# Fitting a minibinder to a DnaJ-like membrane chaperone

Let's begin with the surface our binder covers. It is a mostly helical patch on the DnaJ-like membrane chaperone protein of Gammaproteobacteria, where arginines and lysines lie alongside a tyrosine, a methionine, a serine, a histidine and an aspartate.

Here is the target: MHSLAAVISSKTGGGNWQQAQRGPTLEDACNVLGVKPTDDATTIKRAYRKLMSEHHPDKLVAKGLPPEMMEMAKQKAQEIQQAYELIKQQKGFK

And here is the starting minibinder, 70 residues long: QPPKTKAKIKPKAKIIEFEGKKYRRTGMPDPDEYEENKIYTVYVVYDEENNLLEVYDEEGIPIAFYRPIQ

Predicted starting complex, target first:
Amino acid sequence: MHSLAAVISSKTGGGNWQQAQRGPTLEDACNVLGVKPTDDATTIKRAYRKLMSEHHPDKLVAKGLPPEMMEMAKQKAQEIQQAYELIKQQKGFK
Amino acid sequence: QPPKTKAKIKPKAKIIEFEGKKYRRTGMPDPDEYEENKIYTVYVVYDEENNLLEVYDEEGIPIAFYRPIQ
């Protein structure tokens, strides 16, 4: 006998992830970097450095952004760094 | 098109010399996979908009940013 309830969960609304209820995970951190948990350390380090270069406040100085936008950029860079540190800890590479 | 120039530097150094000018390390997290006093072959690109010397490894991955010293 097949369950009739399976169809109700066919759609995922943005931001309703069960892993968010458990705190940050390896999968959450990998999503921040745009990598897979199965990617090797070299791939993950490369993704991290590319994102840090793109979002680093030093790359934004010439734009003359308002202080609020500079703070948002700093928070994004911090989020990227924190994700990378979690991945290093969970996967055990330097 | 900005030139890419091969260089030999210590990517963790606070101060480097390139083409007769000195630069102070800024930006980018410390690249923890590099040895502090070891020289590596890298590529450098000068970002005129931000006054940054950008340092990349041989595969094009960013390592560090530097600014000119007056």
């Amino acid at each position: 006998m097949h369950s009739l309830a399976a169809v109700i969960s066919s759609k995922t609304g943005g931001g309703n992830w069960q892993q968010a209820q458990r705190g940050p995970t390896l999968e959450d951190a990998c999503n921040v970097l745009g990598v897979k948990p199965t990617d090797d350390a070299t791939t993950i380090k490369r993704a991290y450095r590319k994102l840090m270069s793109e979002h680093h406040p030093d790359k934004l100085v010439a734009k003359g952004l308002p202080p609020e936008m500079m703070e948002m950029a700093k928070q994004k860079a911090q989020e990227i760094q924190q994700a990378y540190e979690l991945i290093k800890q969970q996967k055990g590479f330097k | 098109q900005p030139p890419k120039t091969k260089a030999k530097i210590k990517p963790k150094a606070k101060i480097i010399e390139f083409e007769g000018k000195k630069y102070r390390r800024t930006g980018m997290p410390d690249p923890d996979e590099y040895e502090e006093n070891k020289i590596y072959t890298v590529y450098v690109v000068y970002d005129e908009e931000n006054n940054l010397l950008e340092v990349y490894d041989e595969e094009g991955i960013p390592i560090a940013f530097y600014r000119p010293i007056q």

Nothing here is measured; every structure and outcome is a model's prediction.

At the outset, the binder's T26 and G27 hydrogen-bond to target D58, and the following loop lays M28 and P29 against target M52. Binder I61, P62 and F65 cover the target from R46 to K59, with salt bridges around them. Each candidate makes substitutions in the current lead, the best binder so far.

## 1. E33->L + L52->V

We start with E33, a binder loop residue salt-bridged to target R49, and L52, a strand residue resting on target D58. The prediction for this pair is weaker binding than the starting design, which remains the current lead. The model cannot place the candidate reliably, so we have no new contacts to read. Losing the charge pair is a plausible cause, though the shorter valine may contribute.

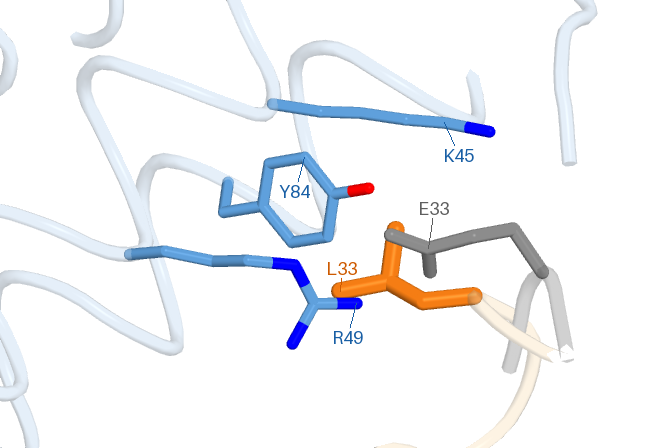
E33->L laid onto the earlier design's pose, with the old side chain gray, the new one orange, and target K45, R49 and Y84 blue. Dashes in these pictures mark polar contacts in a single prediction; a bond that most other predictions lack is treated as absent in the text.

## 2. P31->R + N50->E

Both positions lie in binder loops. P31 grazes target R49, while N50 leans on target K59 and hydrogen-bonds to the backbone of K59 and A62. In terms of predicted binding, this is a large step backward from the current lead. No trustworthy pose emerges. Each new charge might meet a like one, at target R49 and D58 respectively, but we cannot separate their effects.

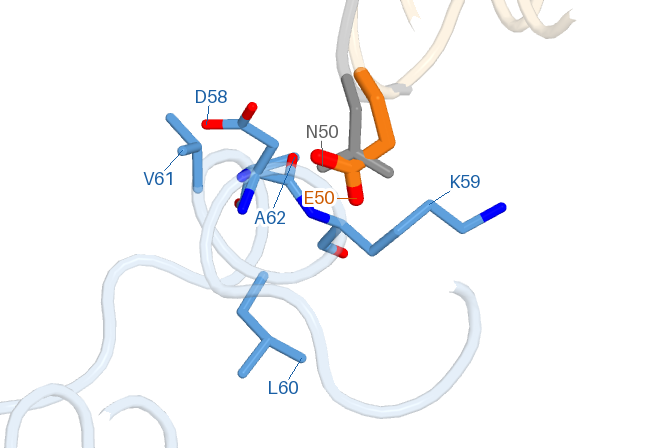
N50->E laid onto the earlier design's pose, beside target D58 through A62.

## 3. N50->T

Now binder N50, with its hydrogen bonds to the target backbone at K59 and A62, changes alone. Per the model, threonine probably boosts affinity, and this candidate becomes the current lead. T50 still touches target K59 but gives up those bonds. Binder T26, G27 and M28 lose hydrogen bonds too, while T26 and L52 find new contacts with target H56. The binder seems to resettle, though the contacts don't explain the gain.

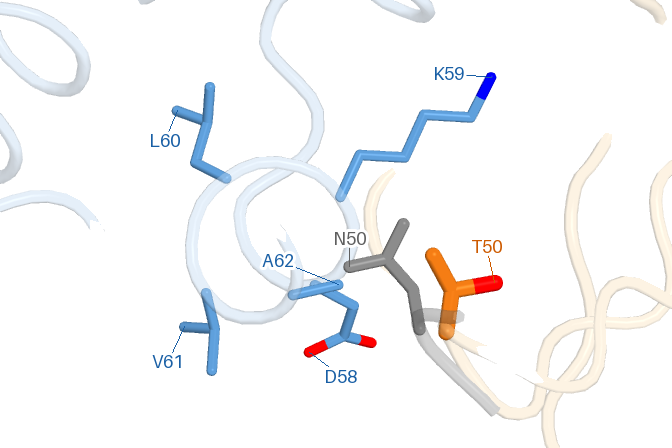
N50->T beside target D58, K59 and A62.

## 4. G27->F + K38->E

G27, on the binder's third strand, only brushes target H56 and P57, and loop residue K38 has no lasting target contact. The call here is greatly improved predicted binding, and we carry both substitutions forward.

F27 lies across target M52, S53 and H56. Nearby, binder P29 gains a backbone hydrogen bond to target Y48 and contact with R49, and binder D30 pairs with target K45, while T26, M28 and T50 of the binder shed contacts. The ring likely covers surface that glycine leaves bare, although this candidate alone cannot exclude a contribution from E38, which stays off the interface.

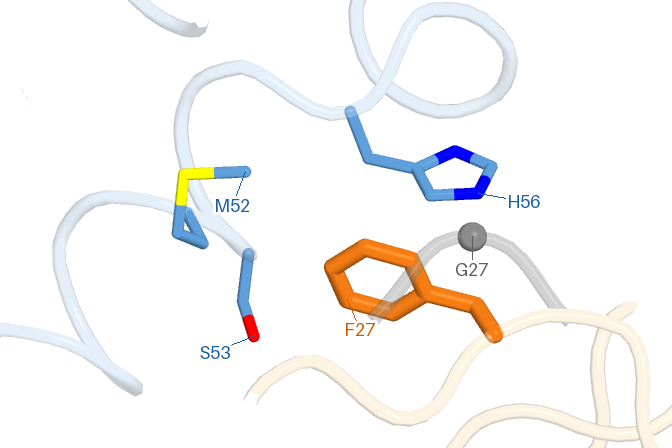
G27->F with target M52, S53 and H56.

## 5. F65->Y

On the binder's sixth strand, F65 sits against target S53, H56 and K59. In terms of modelled binding, adding a hydroxyl is a step backward from the current lead. Y65 keeps H56 and K59 but leaves S53, and new contacts from binder D47 and T50 to target K59 don't compensate. Perhaps the polar tip nudges the ring out of its seat.

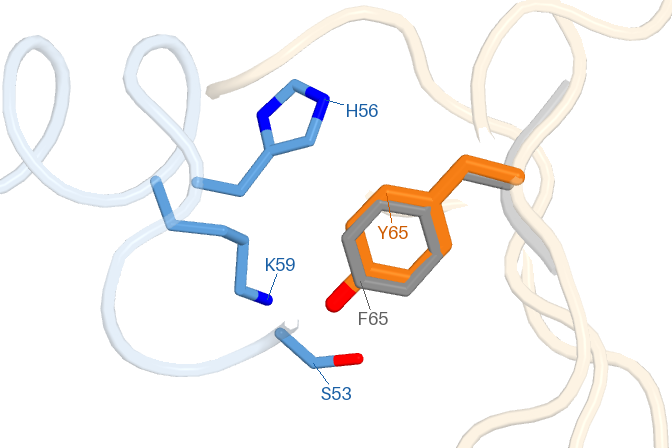
F65->Y with target S53, H56 and K59.

## 6. F27->M

Next, methionine replaces the binder ring covering target M52, S53 and H56. Per the model, this probably lowers affinity sharply, so we keep F27. The candidate has no dependable placement. Since methionine is also hydrophobic, we can infer that greasiness is not enough, and that phenylalanine's flat, rigid shape matters.

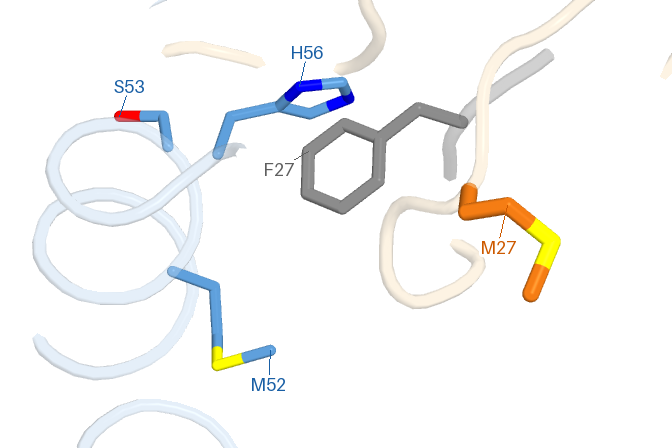
F27->M with target M52, S53 and H56.

## 7. E54->Y + P62->I

The binder's strand residue E54 forms a salt bridge with target K59, and its loop residue P62 touches target S53 and makes a backbone hydrogen bond to R49. Predicted binding comes out much weaker than for the current lead. Y54 hardly reaches the lysine. I62 retains proline's contacts and adds packing against target R49, but neighbouring binder I61 loses its backbone bond there. Either the missing charge or a loosened loop could be responsible.

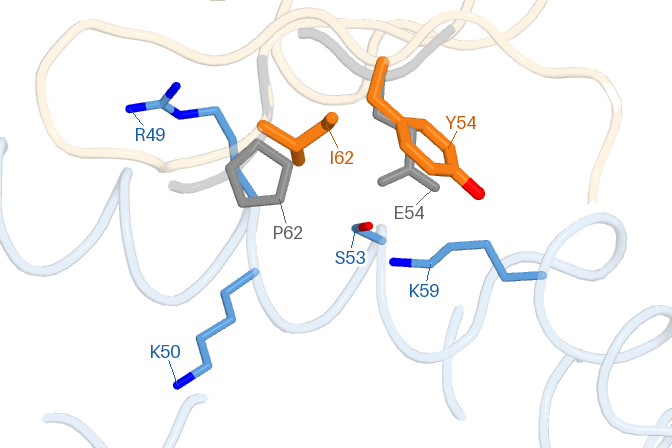
E54->Y + P62->I with target R49, K50, S53 and K59.

## 8. E59->R

Here we reverse the charge of binder E59, a loop residue lying against target R46. For computed binding, this is a setback from the current lead. The new arginine still touches R46, but now positive charges sit close together. The likely lesson is that an acid suits this basic patch even without a salt bridge.

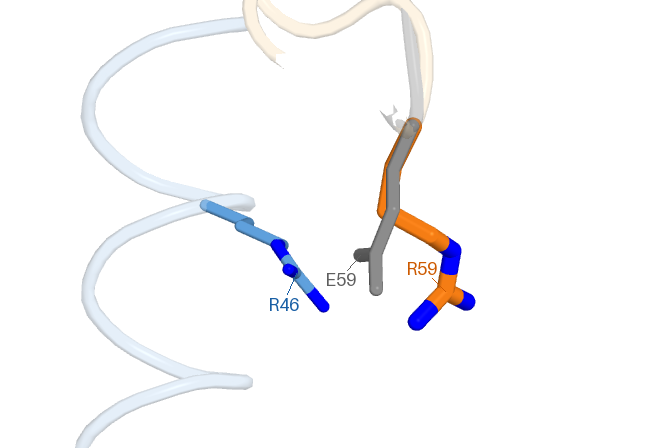
E59->R beside target R46.

## 9. T50->R

In the current lead, binder T50 just skims target D58, K59 and A62. Per the model, arginine probably leaves affinity about where it is, and threonine stays. The arginine rests on target K59 and A62 and hydrogen-bonds to the K59 backbone, while binder E49 also settles against A62. Repulsion from the lysine may cancel whatever these contacts add.

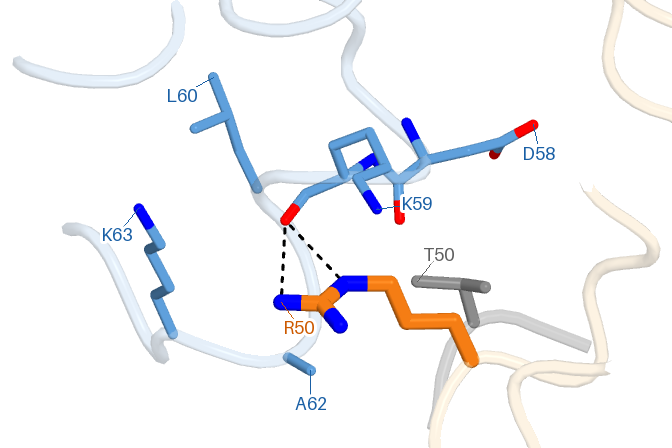
T50->R with target D58, K59, A62 and K63.

## 10. F27->S + F65->H

This candidate changes the binder rings that share target S53 and H56, with F27 also reaching target M52 and F65 reaching K59. The verdict is far weaker predicted binding than the current lead. S27 makes a backbone hydrogen bond to target H56, and H65 bonds to target S53, but binder P29 and D30 lose the contacts gained in candidate 4. Polar bonds appear to be poor payment for nonpolar coverage, though we cannot apportion the loss.

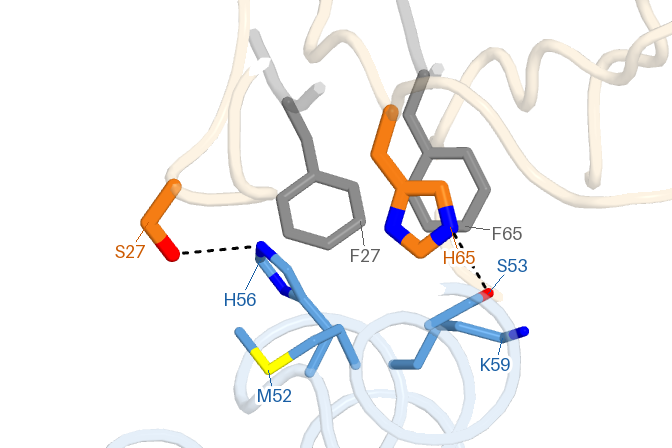
F27->S + F65->H with target M52, S53, H56 and K59.

## 11. I61->Y + P62->T

These binder loop neighbours both make backbone hydrogen bonds to target R49, with I61 lying along target R46 and R49, and P62 against S53. In terms of expected binding, this is a long step back from the current lead. Y61 holds only R46, T62 touches and hydrogen-bonds to S53, and the backbone bonds vanish. As in candidate 7, loop shape may be the issue, but proline changes alone in neither.

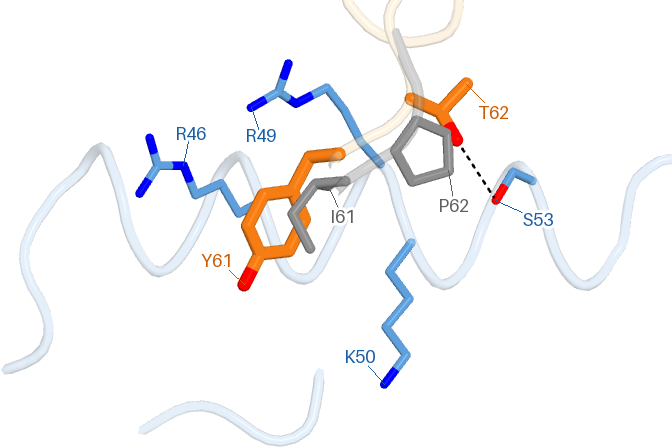
I61->Y + P62->T with target R46, R49, K50 and S53.

## 12. F27->G + F65->Y

We return to the binder rings spanning target M52, S53, H56 and K59. Per the model, this pair probably lowers affinity a great deal. G27 scarcely meets target H56, and binder P29 and D30 again lose contacts, although Y65 hydrogen-bonds to target K59. Because F65->Y alone costs less, the missing ring at 27 likely explains the extra damage, perhaps partly by unsettling the next loop.

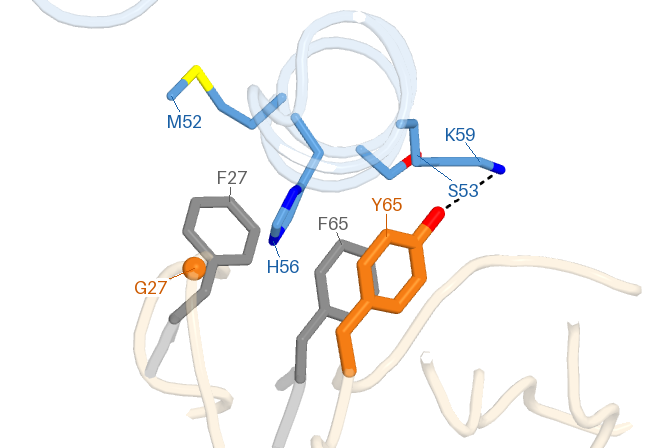
F27->G + F65->Y with target M52, S53, H56 and K59.

## 13. E59->N

Binder E59, resting on target R46, now becomes shorter and neutral. The call is weakened predicted binding relative to the current lead. N59 all but loses touch with R46, and binder I61 drops its backbone bond to target R49. With candidate 8, this suggests that glutamate's charge or reach is useful in itself, since avoiding repulsion is not sufficient.

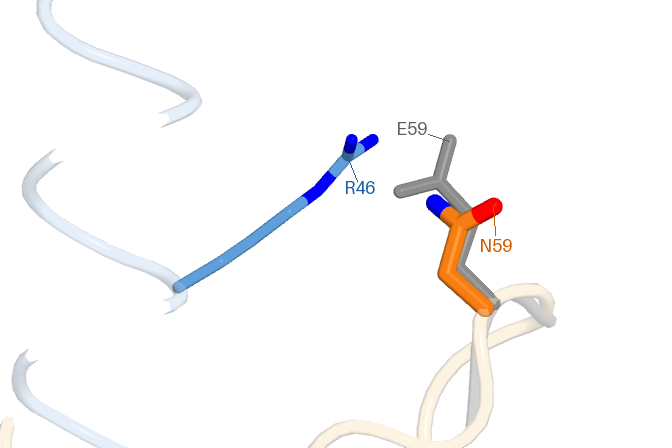
E59->N beside target R46.

## 14. F27->Y + T50->N

Binder F27, over target M52, S53 and H56, gains a hydroxyl, while T50, lightly touching target D58, K59 and A62, reverts to asparagine. For modelled binding, this is a major retreat from the current lead. Y27 hydrogen-bonds to the backbone of target M52 but leaves S53, and N50 regains its bond to target A62. Tyrosine may shift the ring, but asparagine already trails threonine in candidate 3, so both could contribute.

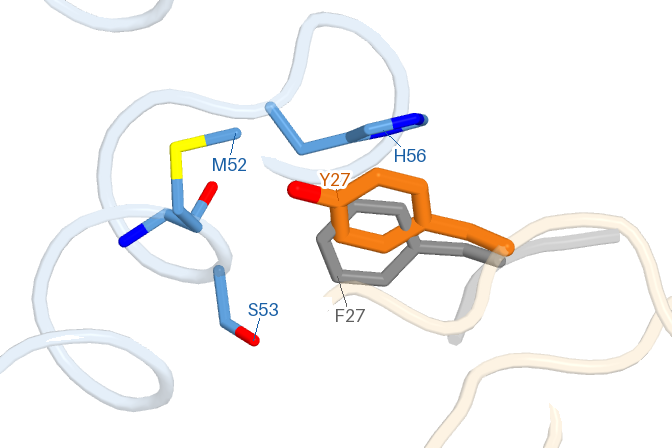
F27->Y with target M52, S53 and H56.

## 15. P29->V

The binder's loop residue P29 nestles against target Y48, R49 and M52, with a backbone hydrogen bond to Y48. Per the model, valine probably cuts affinity steeply, and the current lead stands. We get no convincing pose. Valine is nonpolar and similar in size, so proline's ring and its restraint on the backbone are likely what count.

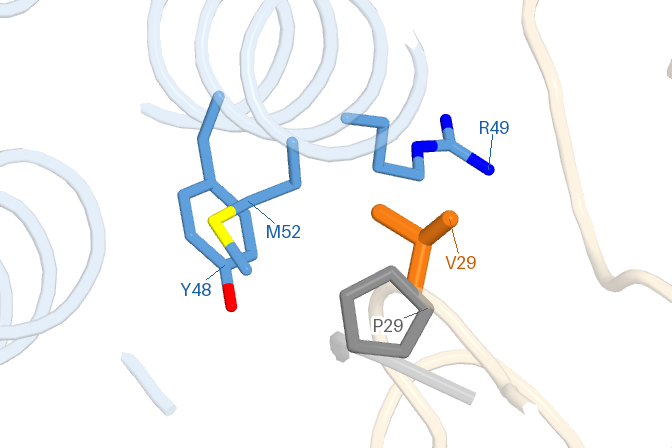
P29->V with target Y48, R49 and M52.

## 16. A7->V + E49->K

A7, on the binder's first strand, makes no consistent target contact, and its loop residue E49 only grazes target A62. Predicted binding is improved, and this candidate becomes the current lead. V7 remains off the interface, and binder K49 still just grazes A62. Binder T50 regains target K59, while P29 loses its packing against target Y48. These shifts neither explain the gain nor tell us which substitution provides it.

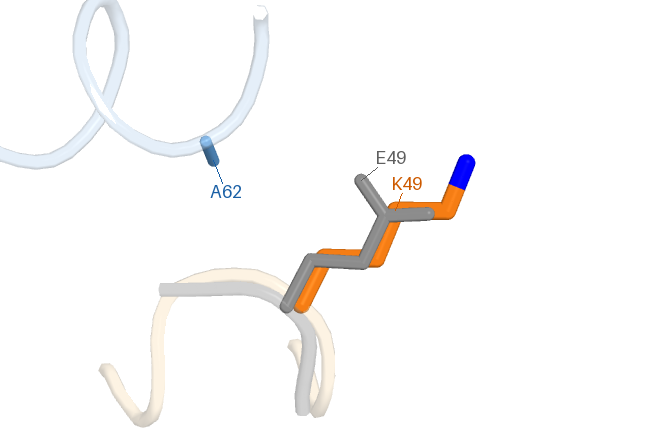
E49->K beside target A62.

## 17. P29->D + E33->W

Binder P29 touches target R49 and M52 and keeps its backbone bond to Y48. In the same loop, E33 rests on target K45 and forms a salt bridge with R49. In terms of predicted binding, this falls far behind the current lead. The model finds no reliable arrangement. Candidates 15 and 1 make both substitutions suspect, since one removes the proline and the other the charge pair.

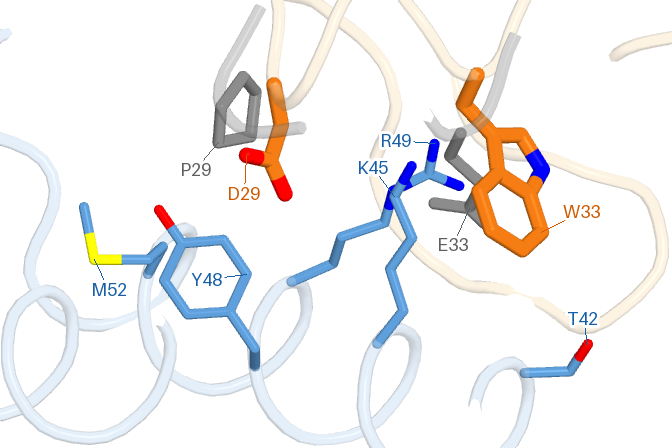
P29->D + E33->W with target K45, Y48, R49 and M52.

## What this target wants

The best design overall is candidate 16, carrying A7->V + G27->F + K38->E + E49->K + N50->T. Its interface is modelled with confidence, and it is predicted to bind far better than the start.

Here is its sequence: QPPKTKVKIKPKAKIIEFEGKKYRRTFMPDPDEYEENEIYTVYVVYDEKTNLLEVYDEEGIPIAFYRPIQ

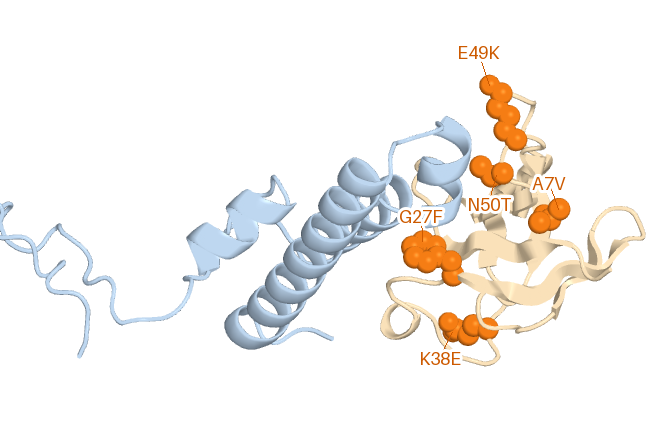
The whole final complex, with the target pale blue, the binder pale orange, and side chains that differ from the start as orange spheres.

Above all, the predictions favor phenylalanine at binder position 27, over target M52, S53 and H56, partnered by phenylalanine at 65. They favor proline at 29 beside target Y48, R49 and M52, and keeping binder I61 and P62 together, with their backbone bonds to target R49.

Around that centre, they favor acids facing the target's bases. The clearest case is binder E59 at target R46. E33 and E54 are tested only alongside other substitutions, and the salt bridges from binder D30 and D57, like that from R67 to target D58, go untested. At binder position 50, threonine beats asparagine, and arginine does about as well as threonine.

What the predictions discourage is shrinking the phenylalanines or giving them polar tips, replacing the prolines at 29 and 62, and stripping acids from positions that face the target's arginines and lysines. An extra hydrogen bond does not rescue the modelled binding when that packing or loop shape is lost.